The target is a SnoaL-like domain-containing protein from Pseudonocardiaceae.

Target sequence: MQTTVHRLYAALAAGDVPAAAAVLRPDAVLHVPGTHPLAGEHAGIPAILEFLSATRARSDAGERIDVLDVLDGRDHVAVYCRVRAERGPATLDNPTVHLLRLEDDRVAEIWFHNREQAPVDAFWSGR

Starting nanobody, numbered sequentially along the chain: QVKLQQSGGGLVQPGGSLRLSCAASESIGPNSTRGWYRQAPGNQRELVATITRDGETKYADSVKGRFTISRDNAKNTVYLQMNNLEPGDTAVYYCNLEYSSDIFPSFHYWGQGTQVTVSS

A model of the two together, with the target as the first chain:
């Protein structure tokens, strides 16, 4: 069985924007915590996909997400992962949980629950 | 969930050979790259070899000519043939699955690790 999260990640890995959009509900919302420029609410499919691409523009090679576990619940999926990124001498190594709420086999909401927010704010606030 | 199950490994004398295998629990998309990394005690995890879905390979300088990476896409499995092993090859070996594109974040999955020990 191919889970909704696997379909999303496979579409993103393929750079297949239509396939990625198909896994998101039209009214989906991404909630990014913190005080950095990318923080806040990203509502709708175009905004969510734009956020995902924006981290690449603010780092040397984009984000590398080490997926450590995927925990399926009744209506939610929690992805335990580490998010890594680099920009010159600056580095990010962020243990985090990405929580996804599903409706009708599509992603309706996403939250990032970072272990430590301050390093994340510092990294994305830099140039 | 994609899970990576490793097999192979063990104790071998210098000059010996081992074959590592790593099977993914689910069918893998077209832009997947498979790989092997290793970590000796006190060191950071380092790249050993990668292979793209199309069969393009990359090797660390220290293993070129001795190790061969291959993949069987129908079985969702990647292999590492390790020949002419040296004590410096002693490490825990981790298989890796990378989904990446030029536009979005990359996603990496890791196997549980298997010990390879080369002792004289």
């Amino acid at each position: 069985m191919q889970t909704t999260v696997h379909r999303l990640y496979a579409a993103l890995a393929a750079g297949d924007v239509p396939a990625a959009a198909a896994v998101l509900r039209p009214d989906a919302v991404l909630h990014v915590p913190g005080t950095h420029p990318l923080a806040g609410e990203h509502a709708g499919i175009p905004a969510i996909l734009e956020f995902l691409s924006a981290t690449r523009a603010r780092s040397d090679a984009g984000e590398r997400i080490d997926v450590l576990d995927v925990l399926d619940g009744r209506d939610h999926v929690a992805v335990y992962c580490r998010v890594r990124a680099e920009r010159g001498p600056a580095t990010l190594d962020n243990p985090t949980v990405h929580l996804l709420r599903l409706e009708d086999d599509r992603v309706a909401e996403i939250w990032f629950h970072n272990r430590e927010q301050a390093p994340v704010d510092a990294f994305w606030s830099g140039r | 969930q994609v899970k990576l199950q490793q097999s192979g490994g063990g104790l071998v004398q210098p000059g010996g050979s081992l074959r590592l295998s790593c099977a993914a629990s689910e069918s893998i998309g077209p832009n997947s790259t498979r790989g092997w990394y290793r970590q000796a005690p006190g060191n950071q995890r380092e790249l050993v070899a990668t292979i793209t879905r199309d069969g393009e390979t990359k090797y660390a300088d220290s293993v070129k000519g001795r190790f061969t990476i291959s993949r069987d896409n129908a079985k969702n499995t990647v292999y590492l043939q390790m020949n002419n092993l040296e004590p410096g090859d002693t490490a825990v070996y981790y298989c890796n699955l990378e989904y990446s594109s030029d536009i979005f974040p990359s996603f990496h999955y890791w196997g549980q690790g298997t010990q390879v020990t080369v002792s004289s």

All structures and binding effects here are computed, not measured, and may be mistaken.

## Positions 26 and 31

What happens when the binder's Glu26 goes to Ser and Asn31 to Leu? In CDR1, Glu26 grazes the target's Met1, Gln2 and His6, while Asn31 hydrogen-bonds to its Ala13 backbone.

The mutant is far inferior by the score, with no reliable pose. Leucine's side chain cannot make that hydrogen bond, though either mutation could be responsible.

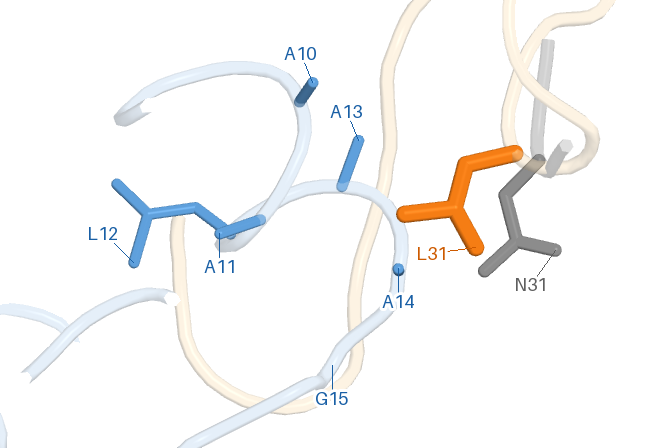
Asn31 to Leu overlaid on the parent's pose near target Ala13, with the old side chain gray, the new orange and target residues blue. Each close-up shows one of several predicted models, with close polar atoms joined by dashes; only those that persist from model to model count as bonds in the text.

## Positions 104 and 107

How do Phe104 to Ser and Phe107 to Asp fare in CDR3? Phe104 rests against the target's Leu12, Gly15, Val17, Leu52 and Ser53, and Phe107 against Tyr9, Leu12 and Ile65.

By the score, the pair is far inferior, and its placement is uncertain. Small polar side chains probably cannot replace two rings on this largely hydrophobic surface.

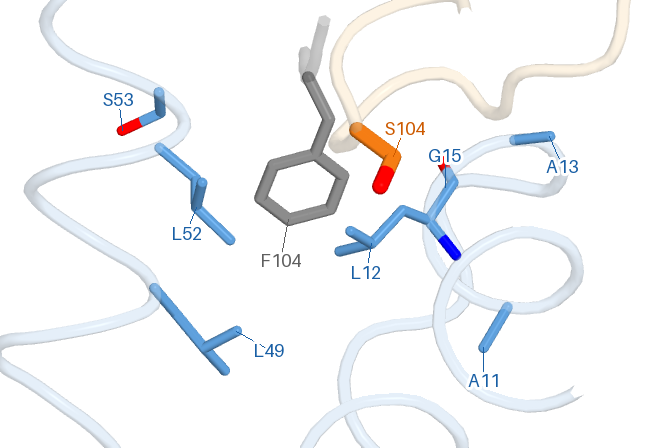
Phe104 to Ser overlaid on the parent's pose near target Leu12, Leu49 and Leu52.

## Positions 108 and 109

What about His108 to Asn with Tyr109 to Arg? His108 lies against the target's Arg64 and Asp66 and pairs backbones with Ile65 and Val67. Tyr109 covers Val67.

This mutant is far inferior by the score and has no dependable binding mode. Charged arginine may be a poor cover for valine, but the mutations are not tested separately.

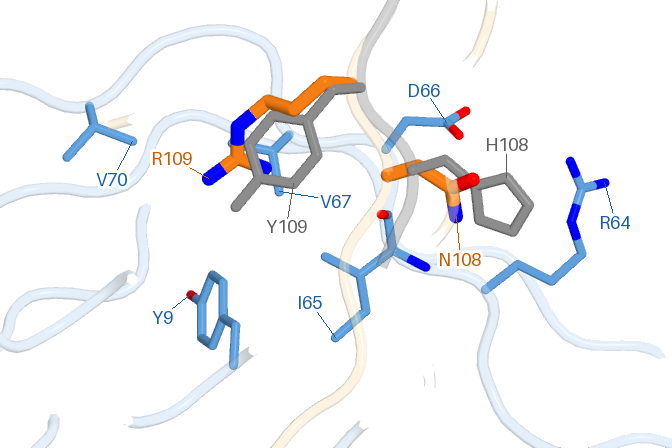
His108 to Asn and Tyr109 to Arg overlaid on the parent's pose along target Arg64 to Val67.

## Positions 99 and 103

What follows from Tyr99 to Arg and Ile103 to Leu? Tyr99 contacts the target's His6 and Ala13, while Ile103 skims Gly15, Leu52, Ser53 and Arg56.

The score marks this pair as far inferior, and no trustworthy pose emerges. The leucine is conservative, so the likelier cause is a flexible, charged arginine replacing a ring against the target's helix.

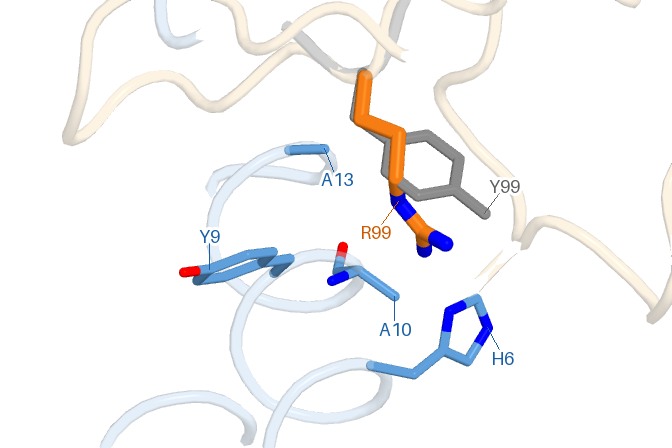
Tyr99 to Arg overlaid on the parent's pose beside target His6, Tyr9, Ala10 and Ala13.

## Positions 99 and 105

How does Tyr99 to His fare alongside Pro105 to Phe? Tyr99 touches the target's His6 and Ala13, and Pro105 sits against Leu52, Glu63 and Ile65.

Superior by the score, this mutant becomes the parent. His99 contacts Ala10, while Phe105 keeps proline's partners and adds Tyr9, Leu12 and Ala13. The larger ring plausibly fills hydrophobic space between the target's helices and strand, though His99 may share the credit.

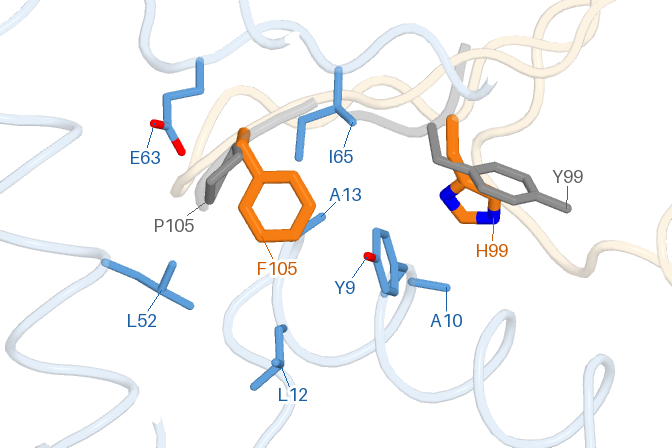
Pro105 to Phe and Tyr99 to His among target Tyr9, Ala10, Leu12, Leu52 and Ile65.

## Positions 101 and 103

What do Ser101 to Phe and Ile103 to Ser do? Ser101 touches the target's Ala13 and hydrogen-bonds to its backbone, and Ile103 leans on Ala14.

The result is far inferior by the score, with no settled pose. Phenylalanine lacks the hydroxyl and may crowd the end of the helix, while Ser103 offers less nonpolar surface.

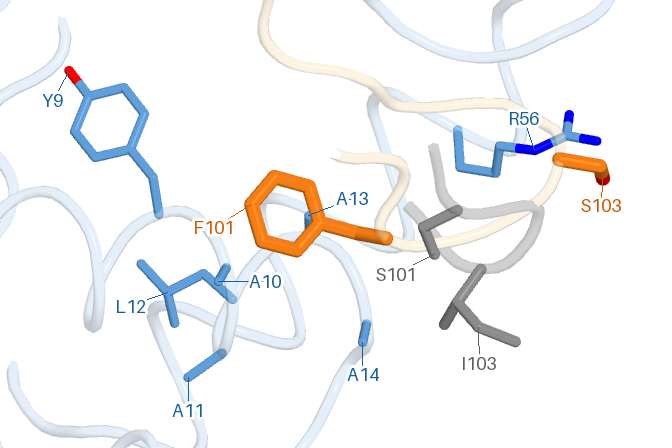
Ser101 to Phe and Ile103 to Ser overlaid on the parent's pose near target Ala13 and Ala14.

## Position 103

Does Ile103 to Val alone matter? The isoleucine contacts the target's Ala14.

The score is about level, so the parent stays. Val103 only brushes Gly15 and Arg56, suggesting that the Ala14 contact contributes little.

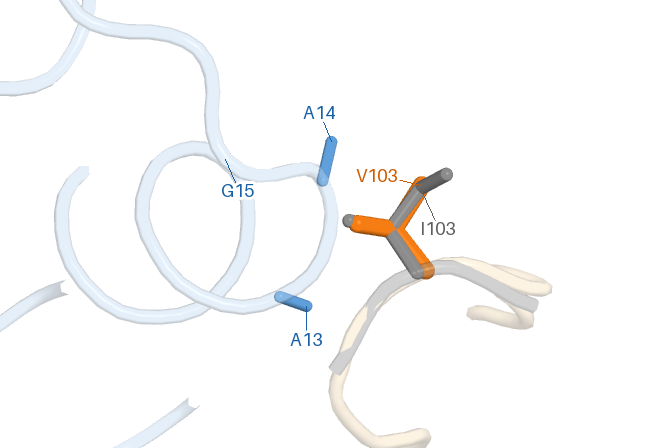
Ile103 to Val beside target Ala13, Ala14 and Gly15.

## Position 107

What is the effect of Phe107 to Leu? In this parent, the ring meets the target's His6, Tyr9, Ala10 and Ile65.

The mutant is superior by the score and is carried forward. Leu107 touches Tyr9, Ala13 and Ile65. His99 gains Ala13 and Ala14, and Ser101 forms a backbone-to-backbone hydrogen bond with Ala13, although a few contacts elsewhere lapse. A smaller hydrophobic side chain may let the loop settle against the helix.

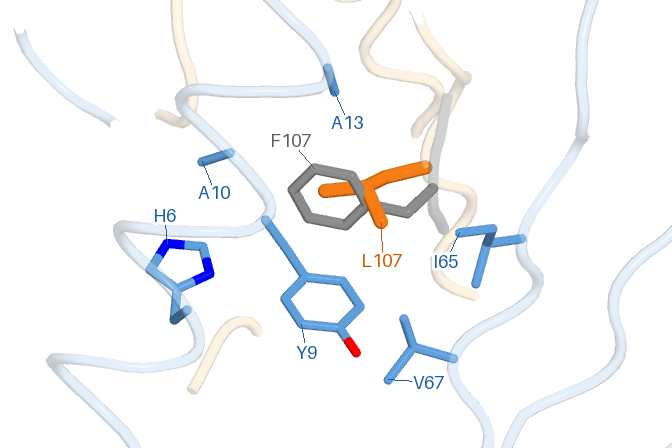
Phe107 to Leu among target His6, Tyr9, Ala10, Ala13, Ile65 and Val67.

## Positions 104 and 105

How do Phe104 to Ile and Phe105 to Tyr compare with the parent? Phe104 spans the target's Leu12, Gly15, Val17, Leu49, Leu52 and Ser53. Phe105 contacts Tyr9, Leu12, Ala13, Leu52, Glu63 and Ile65.

They are inferior by the score. Ile104 packs against only Ala13 and Leu52, and Tyr105 trades packing on Tyr9 for a hydrogen bond to its backbone. Ile104 also bonds to Ala13 through the backbone, but His99 and Ser101 lose contacts there. The new bonds apparently cannot repay the lost packing.

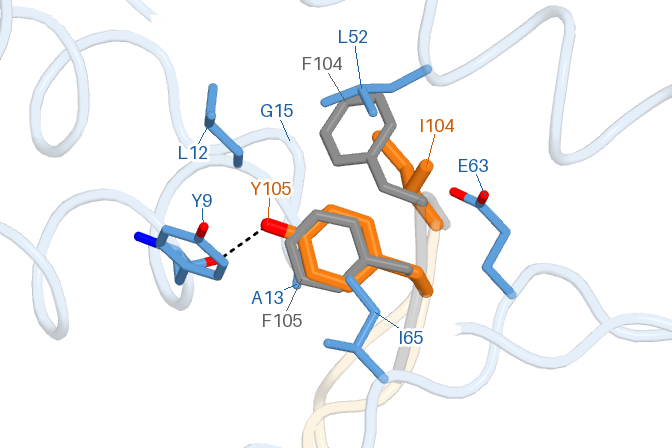
Phe104 to Ile and Phe105 to Tyr near target Tyr9, Leu12, Ala13 and Leu52.

## Positions 56 and 108

What comes of Glu56 to Ser with His108 to Asn? The binder's Glu56, in CDR2, has no lasting target contact. His108 touches the target's Arg64 and Asp66 and pairs backbones with Ile65 and Val67.

The score rates this mutant superior, making it the parent. Ser56 remains out of contact and Asn108 keeps the same partners, so these contacts do not explain the gain. Asn108 is evidently tolerated here, which points toward Arg109 as the earlier problem.

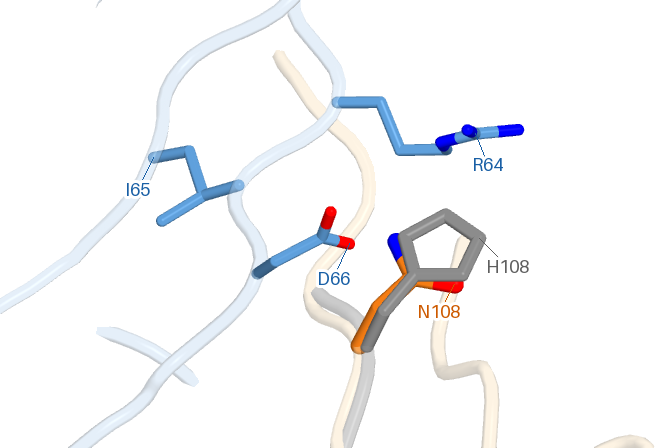
His108 to Asn beside target Arg64, Ile65 and Asp66.

## Position 106

What does Ser106 to Thr change? The serine's backbone hydrogen-bonds to those of the target's Glu63 and Ile65.

By the score, the two are roughly equal, and serine is retained. Thr106 keeps both bonds and adds contact with Arg64, while His99 loses several helix contacts. Backbone pairing probably matters more here than the extra methyl.

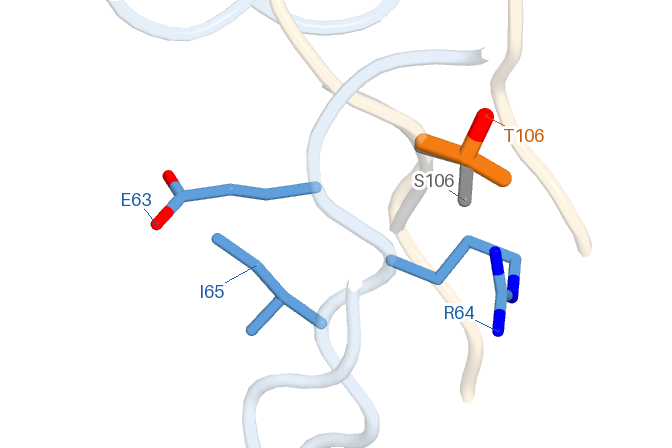
Ser106 to Thr beside target Glu63, Arg64 and Ile65.

## Positions 101 and 105

Where do Ser101 to Asn and Phe105 to Asp lead? Ser101 now hydrogen-bonds to the backbone of the target's Ala13, Ala14 and Gly15. Phe105 sits among residues including Leu12, Leu52 and Ile65.

The mutant proves far inferior by the score and cannot be placed reliably. Burying aspartate's charge among hydrophobic residues is probably costly, and asparagine may not fit serine's hydrogen-bond geometry.

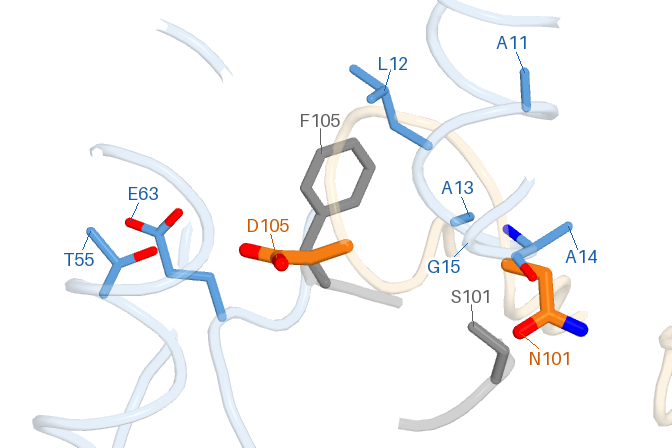
Phe105 to Asp and Ser101 to Asn overlaid on the parent's pose near target Leu12, Ala13 and Glu63.

## Positions 26 and 100

Do Glu26 to Ser and Ser100 to Glu make a difference? Glu26 only grazes the target's His6, and Ser100 its Ala13.

The pair is inferior by the score. Ser26 has no steady contact, and Glu100 still just skims Ala13. His99 loses its hydrogen bond to Ala10 and its packing on Ala13 and Ala14, but similar losses accompany Thr106 without penalty, so the cause is unclear.

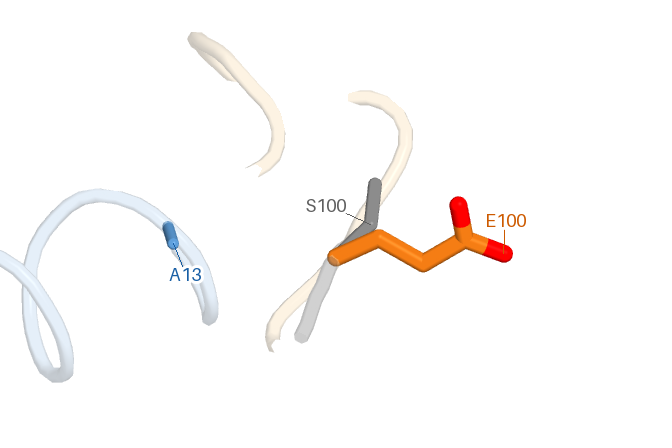
Ser100 to Glu beside target Ala13.

## Positions 105 and 107

How does Phe105 to Tyr fare with Leu107 to Met? Phe105 occupies the patch around the target's Leu12, Leu52 and Ile65, while Leu107 now touches Tyr9 and Val67.

The score puts this mutant far below the parent, a markedly inferior result. Tyr105 keeps the ring's partners and hydrogen-bonds to the Tyr9 and Ala13 backbones, while Met107 swaps Val67 for Ile65. As in the other Tyr105 mutant, His99 and Ser101 lose contacts at Ala13. The hydroxyl may displace the loop, though methionine could also contribute.

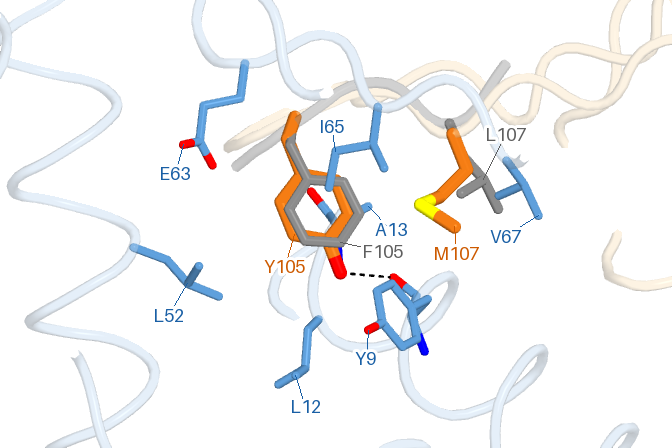
Phe105 to Tyr and Leu107 to Met among target Tyr9, Leu12, Ala13, Ile65 and Val67.

## Position 100

What does Ser100 to Arg do? The serine makes only glancing contact with the target's Ala13.

The score is essentially unchanged, and the parent stands. Arg100 hydrogen-bonds to the target's Ala61 backbone, while the binder's Asp102 exchanges its salt bridge with Arg56 for a backbone hydrogen bond. These changes may offset each other.

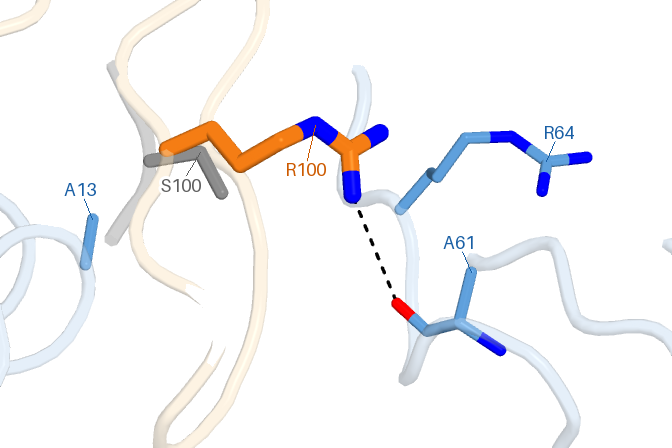
Ser100 to Arg near target Ala13, Ala61 and Arg64.

## What the predictions favor

The best design carries Glu56 to Ser, Tyr99 to His, Pro105 to Phe, Phe107 to Leu and His108 to Asn. It is far superior to the start by the score, with a confidently predicted interface.

Final sequence: QVKLQQSGGGLVQPGGSLRLSCAASESIGPNSTRGWYRQAPGNQRELVATITRDGSTKYADSVKGRFTISRDNAKNTVYLQMNNLEPGDTAVYYCNLEHSSDIFFSLNYWGQGTQVTVSS

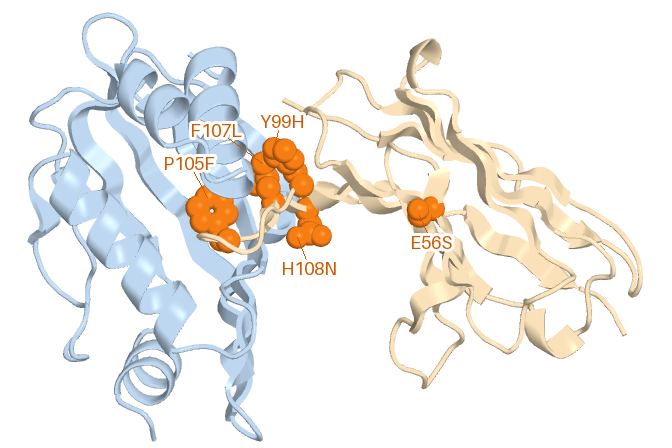
The final complex, with the target pale blue, the binder pale orange and side chains that differ from the start as orange spheres.

The predictions favor a hydrophobic CDR3 center: phenylalanines at 104 and 105 covering the target's Leu12, Leu52 and their neighbors, with leucine at 107 against Tyr9. Beside it, His99 and a small, hydrogen-bonding Ser101 hold the target from Ala10 to Gly15. Binder positions 106 and 108 pair backbones with the target's Glu63, Ile65 and Val67, and accept serine or threonine and histidine or asparagine, respectively. The model also has binder Asp102 salt-bridged to Arg56, Tyr109 against Val67 and Trp110 hydrogen-bonded to Asp66.

Valine at 103 and arginine at 100 are tolerated without gain. The predictions discourage aspartate at 105 or 107, smaller residues at 104, tyrosine at 105, larger residues at 101 and arginine at 99 or 109, although each of these warnings rests on paired mutations.